Reshaping a minibinder for a Corallococcus Knr4/Smi1-like protein

The target is a Knr4/Smi1-like domain-containing protein from Corallococcus, and the sequence used here may cover just one domain of it. The site combines a helix near the N-terminus with a helix and flanking loops toward the C-terminus. Facing it is a 63-residue minibinder, in which all mutations are made.

Target sequence: MRIEEFRPALEKAASRIGMEIHFGPGATQEALDACEQRLGVTFPVSVRRFYAAHDGLRVEAPSLVIRPLEELVLAPGGRLPFADFDFQHTVAFAMGAVNAAGEWDLVNAETGFQVTLTMASFWSNKVFAWVMRQRRIWAEEHLAGARMQVFLGRRT

Starting binder: MSLYDVLYDYLDELEEELGENGIEFEDVVDIELTEDDDHYYLIVEDRKGRKYTVTIPKRRRRR

Predicted structure:
Amino acid sequence: MRIEEFRPALEKAASRIGMEIHFGPGATQEALDACEQRLGVTFPVSVRRFYAAHDGLRVEAPSLVIRPLEELVLAPGGRLPFADFDFQHTVAFAMGAVNAAGEWDLVNAETGFQVTLTMASFWSNKVFAWVMRQRRIWAEEHLAGARMQVFLGRRT
Amino acid sequence: MSLYDVLYDYLDELEEELGENGIEFEDVVDIELTEDDDHYYLIVEDRKGRKYTVTIPKRRRRR
Repeated sequence: MRIEEFRPALEKAASRIGMEIHFGPGATQEALDACEQRLGVTFPVSVRRFYAAHDGLRVEAPSLVIRPLEELVLAPGGRLPFADFDFQHTVAFAMGAVNAAGEWDLVNAETGFQVTLTMASFWSNKVFAWVMRQRRIWAEEHLAGARMQVFLGRRT
Repeated sequence: MSLYDVLYDYLDELEEELGENGIEFEDVVDIELTEDDDHYYLIVEDRKGRKYTVTIPKRRRRR
């Protein structure tokens, strides 16, 4: 399972470069249920499994914060922000519908721009690539002078 | 070998192959790994729903 491989893979890679990573302890089912009740949502299984394994994650450099359950706050547009890259690039769950994979889309919290289809791909393509290889998490919208606050790393 | 190990070792090769097909790595929304003795096969979906299989030759054997 990708979540089970995620922590060992990240810790192995981080030890190679001397990076500090702080995984939160697994959330109890009671804590998950309380968070769902507080927010008025029903978490997909993929979200519940992540938080049951780790209630949050912090990486110092490059900065990444996965917000613990107690810090989750609904945002407008049916979005639930949960991850902050470089203190300013926020990813949210788009809770309006399940996608083709049966999961909530992971989107830019401000624009709704899709980041990944699944949590499994979020861990590999976004978190791991960000931490280990400094790869940007979304395309920059600035080729024509865009004014959004987005990650600047477009290649085309 | 796990997807994480392949990404750690071969991300530049993956990005080059994607770029030759007009796909930016940051536009990848899903990725799966399979392999045979000689190649890694990365089944990539981009944000526009395009699916592409990237074939990456394994580096020379060290054994």

All structures and outcomes here are computed predictions, and none is a measurement of binding. Each variant is built on the baseline, the best design so far, and compared with it.

What happens with Y4->D and E15->D in the binder's first helix? Y4 lies against target E5, F6, A9, W123, S124 and F128, while E15 forms a salt bridge with target R135. The variant is a poorer predicted binder, and it cannot be placed reliably on the target. Aspartate probably suits the largely nonpolar patch around Y4 badly and may be too short to reach R135, but the two effects cannot be separated.

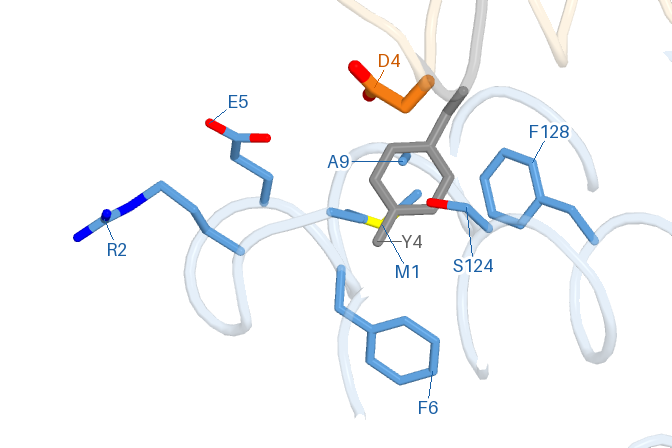
Y4->D near target F6, A9 and F128, with the old side chain in gray, the new one in orange and target residues in blue. In every panel, a dashed line is a polar contact in that particular model; the description keeps to bonds found in a majority of the models.

How does Y4->M fare alone? It puts a flexible, nonpolar chain where the ring meets target F6, W123 and F128. This is expected to reduce affinity, and the binding position becomes uncertain. Hydrophobicity alone seems insufficient here, perhaps because the patch needs the shape of a tyrosine.

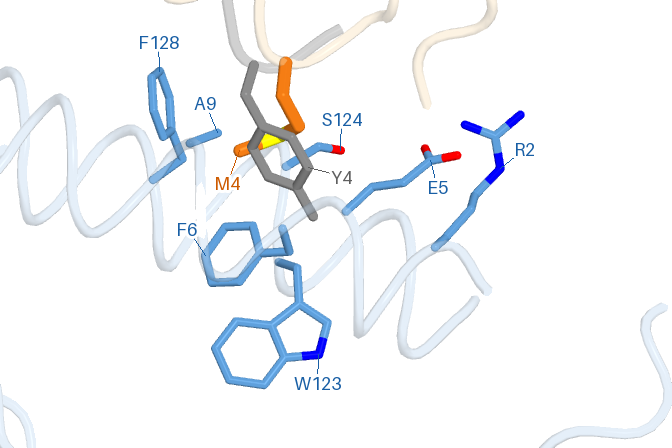
Y4->M with target F6, A9, W123 and F128.

What about L11->Q with D27->M? Helical L11 rests against target R133 and R135, and D27, in a loop, only grazes target A139. The pair is predicted to diminish binding and leaves no dependable model of the complex. Arginine has a hydrocarbon stem that polar glutamine may cover less well than leucine, though D27->M could also be responsible.

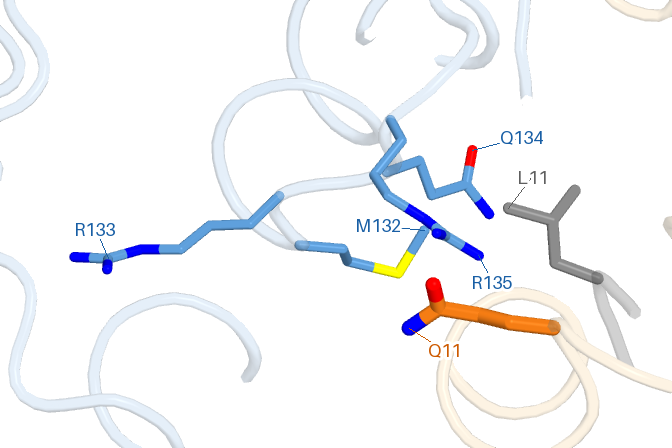
L11->Q beside target M132, R133 and R135.

What does I31->L do? This residue, in the binder's first strand, leans on target N125. The variant is a far better predicted binder and becomes the baseline. L31 keeps that contact, and its backbone now hydrogen-bonds to target R2 and S121, while the backbone of binder L7 gains a bond to target R133. Leucine branches one carbon farther from the main chain than isoleucine, which may let the strand settle closer.

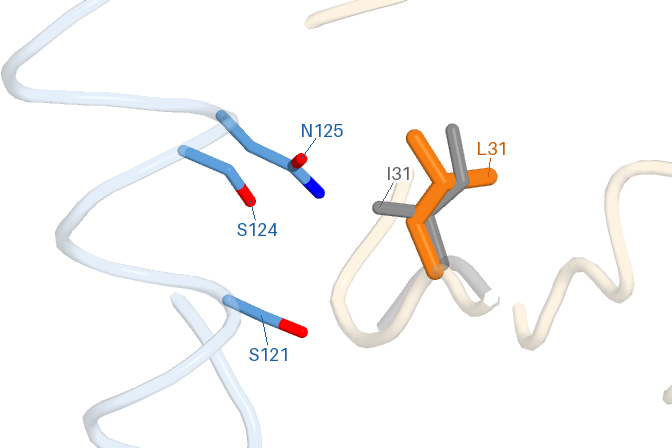
I31->L with target S121, S124 and N125.

How do D30->E and E45->K compare? D30 touches target L117 and hydrogen-bonds to S121, while E45, on the second strand, just brushes L117. Together they are expected to reduce affinity. E30 stays against L117 but loses the S121 bond, and K45 remains peripheral. Despite some new contacts elsewhere, the binder's helix loses a salt bridge to target K12 and backbone bonds to R133. The binder may have shifted as a whole, through either mutation.

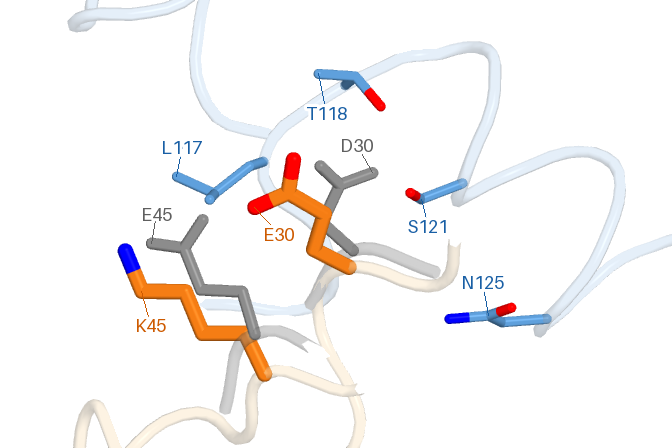
D30->E and E45->K near target L117, T118 and S121.

What follows from L3->F and Y4->F? In this baseline, L3 contacts target R2 and S124, and Y4 both covers its patch and hydrogen-bonds to the backbone of target R2. Binding is predicted to diminish sharply, with no trustworthy placement of the binder. F4 lacks the hydroxyl that probably makes that bond, and F3 may crowd the helix end, so either could be the cause.

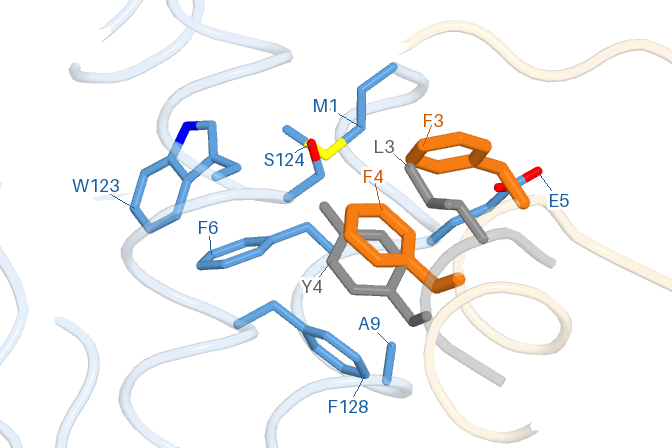
Y4->F and L3->F with target F6, W123, S124 and F128.

What is the effect of Y4->L with L11->Y? One removes the ring beside target F6 and F128, and the other adds a ring where leucine meets target R133 and R135. The result is a much poorer predicted binder whose position is unresolved. Leucine may underfill the first site, or tyrosine may fit the second badly.

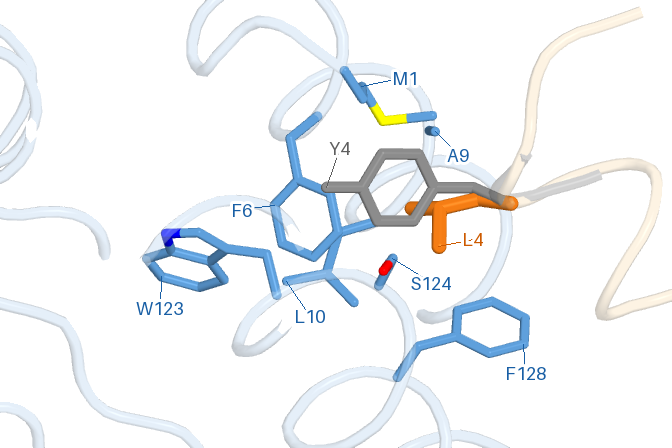
Y4->L near target F6, A9, W123 and F128.

And L11->Y by itself, again replacing the leucine against target R133 and R135? It is expected to reduce affinity greatly, and again no reliable complex emerges. This mutation could therefore account for the previous result, leaving Y4->L unjudged. Something about tyrosine, possibly its length or its hydroxyl, appears not to fit.

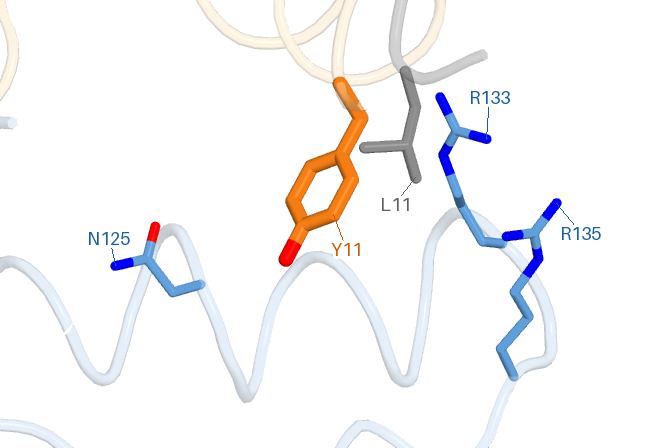
L11->Y with target N125, R133 and R135.

How does L11->F perform alongside E32->D? L11 sits against the same arginines, and E32, in the first strand, forms a salt bridge with target R2. The pair is predicted to boost binding, and both mutations enter the baseline. F11 keeps the arginine contacts and also reaches target M132, whereas D32 has no lasting partner in this model. Binder E26 gains a salt bridge to target R135 and V28 a backbone bond to N125, although the helix loses its K12 salt bridge and R133 backbone bonds. A ring without tyrosine's hydroxyl plausibly fills this spot well, but E32->D may share the credit.

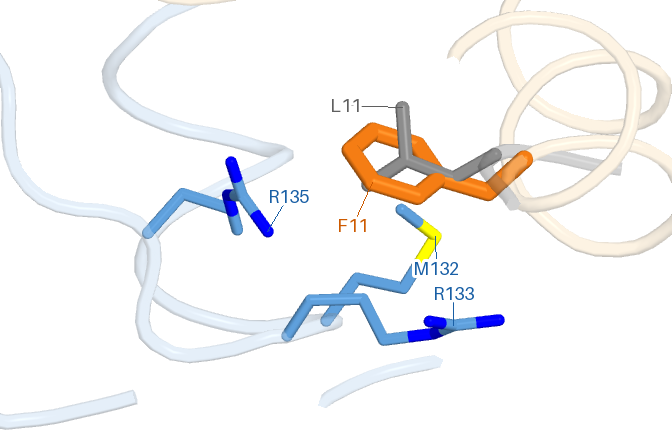
L11->F with target M132, R133 and R135.

What comes of E26->Y and D27->N in the loop? E26 pairs with target R135, touches R136 and W138, and bonds through its backbone to K126. D27 lies near the like-charged target E141. This variant is a far poorer predicted binder. Y26 keeps the backbone bond and adds target A139, but the salt bridge is gone, and N27 only skims target H142. Binder L31 also loses its bond to target S121. The lost charge pair may outweigh any relief from repulsion.

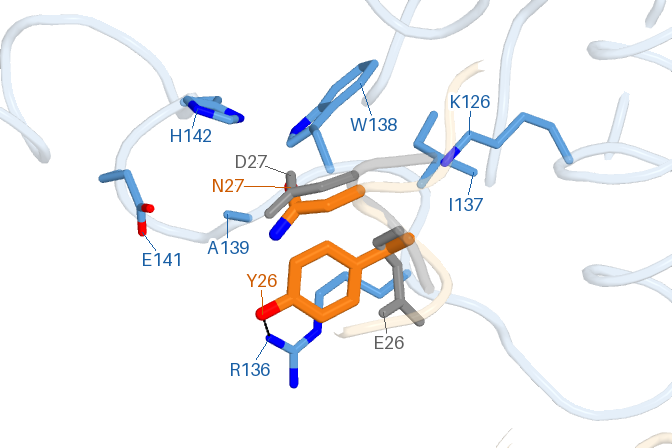
E26->Y and D27->N near target K126, R136, W138, E141 and H142.

Next, what do D30->E and L31->F do together? D30 touches target L117, L31 touches N125, and both hydrogen-bond to S121. A large reduction in affinity is expected. E30 bonds to target T118 and S121 but leaves L117, while F31 stays on N125 and loses its backbone bond. The bulkier ring may hold the strand away, though E30 could contribute.

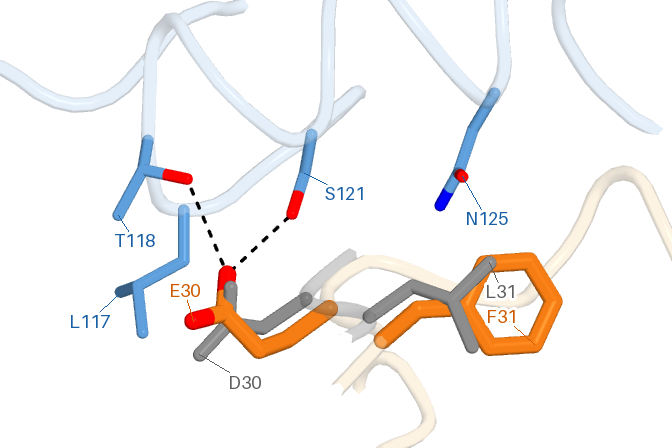
D30->E and L31->F with target L117, T118, S121 and N125.

Where do L7->T and D27->F lead? L7 nestles against target S124 and F128, and D27 is close to target E141. They are predicted to diminish binding severely, and the binder has no well-defined position. Threonine is smaller, more polar and less suited to helices than leucine, so it may weaken the helix face. The new ring at 27 could also disturb the loop.

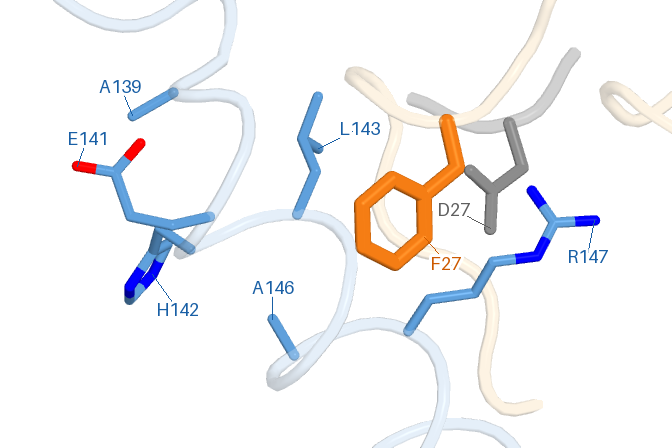
D27->F near target A139, E141 and H142.

What about S2->K with E26->F? S2 makes only glancing contact with target E5, while E26 holds the salt bridge to target R135. Here the design is a much poorer predicted binder, with no credible docking arrangement. Phenylalanine cannot form that bridge, which is a possible reason, but the lysine's part is unknown.

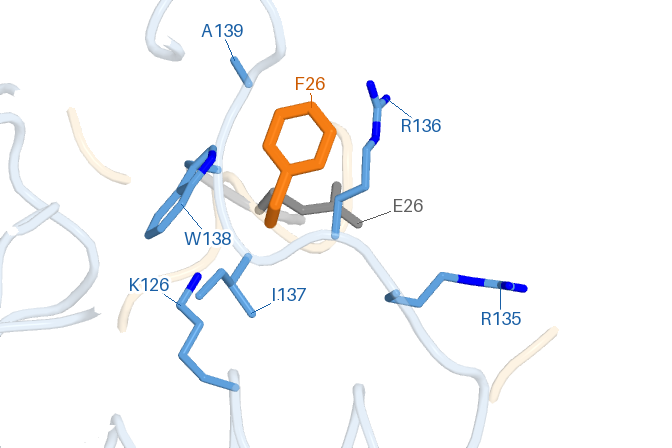
E26->F with target K126, R135, R136 and W138.

How does S2->T, at the same light contact with target E5, turn out? Predicted binding is essentially unchanged, so the baseline keeps S2. Threonine rests more fully against E5, but a little extra contact at the rim seems to matter little.

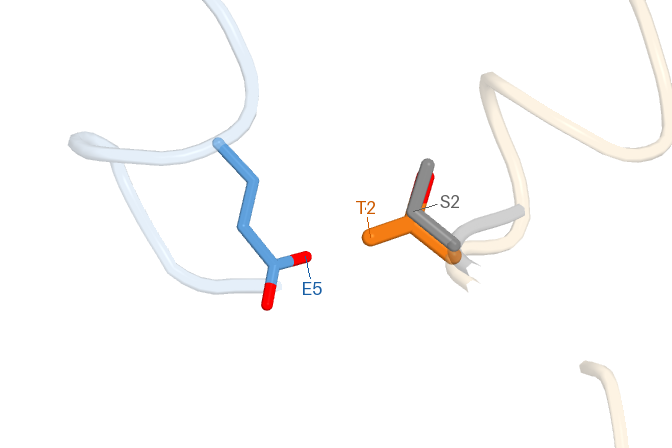
S2->T beside target E5.

What happens when L7->F accompanies E26->Y? L7 meets target S124 and F128, and E26 meets K126, R135, R136 and W138. Affinity is expected to fall steeply. F7 trades S124 for N125, and Y26 moves onto target I137, W138 and A139, losing both its salt bridge and its backbone bond. Neighboring contacts rearrange too. Every variant lacking E26 has fared badly, which suggests its charge matters, although each carries a second mutation.

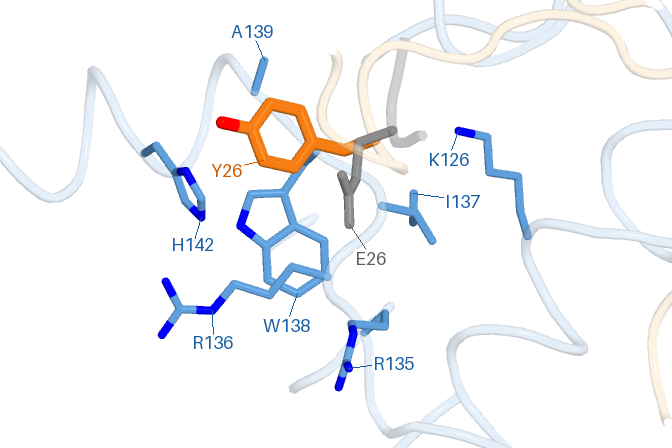
E26->Y near target R135, I137, W138 and A139.

What do D30->Y and E45->L bring? D30 touches target L117 and bonds to S121, and E45 is at the fringe of L117. This pair is expected to enhance affinity, and both are carried forward. Y30 gives up the S121 bond and lies across target L117 and T118, L45 still hardly meets L117, and binder E26 adds contact with target A139. Replacing two acids near an exposed leucine may give it more suitable, nonpolar surroundings. Y30 has the more direct contact, but neither mutation is tested alone.

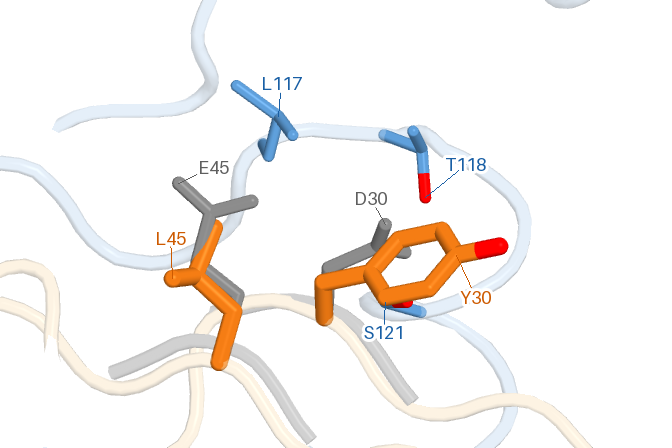
D30->Y and E45->L with target L117, T118 and S121.

How do E24->N and L45->M fare? E24, in the loop, forms a salt bridge with target R136, and L45 lightly touches target L117. The variant is predicted to diminish binding substantially. M45 makes fuller contact with L117, but N24 has no stable partner, binder E26 loses its bridge to target R135, and binder D27 sits near the like-charged target E141. Weaker charge pairing along the loop is the likeliest explanation, though M45 cannot be cleared.

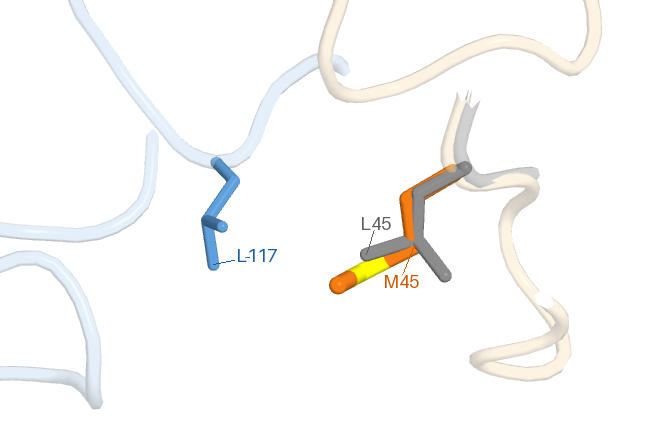
L45->M beside target L117.

The best design overall carries L11->F, D30->Y, I31->L, E32->D and E45->L. It is a far better predicted binder than the start, and its interface is modelled with confidence. In this model D32 does form a salt bridge with target R2, so its earlier lack of a partner may not be a fixed feature.

Final binder: MSLYDVLYDYFDELEEELGENGIEFEDVVYLDLTEDDDHYYLIVLDRKGRKYTVTIPKRRRRR

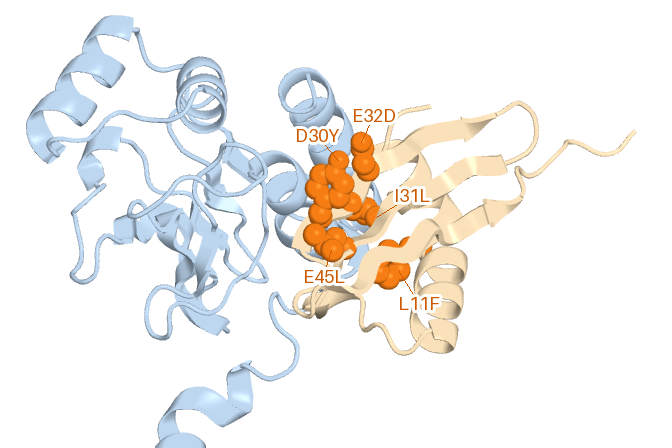
The whole final complex, with the target in pale blue, the binder in pale orange and side chains that differ from the start as orange spheres.

For this target, the predictions favor a helix with a nonpolar and aromatic face. Binder Y4 covers target F6, A9, W123 and F128, L7 sits against S124 and F128, and F11 meets M132 and the arginines R133 and R135. Y8, never varied, spans target K12, A13, R16, F128 and M132. Methionine at 4 and tyrosine at 11 are each disfavored alone, and no variant replacing Y4 or L7 improves on its baseline.

Around that face, the predictions favor acidic side chains opposite the target's arginines: binder D12 at R133, E15 and E26 at R135, and E24 at R136. Replacing E24 or E26 with a neutral or aromatic residue looks best avoided, although the evidence comes from paired mutations.

Along the strand, where binder V29 pairs backbone to backbone with target L117, the clearest predicted preference is leucine over isoleucine at 31. Y30 and L45 are favored as a pair near target L117, while variants with glutamate at 30 or phenylalanine at 31 are poorer predicted binders.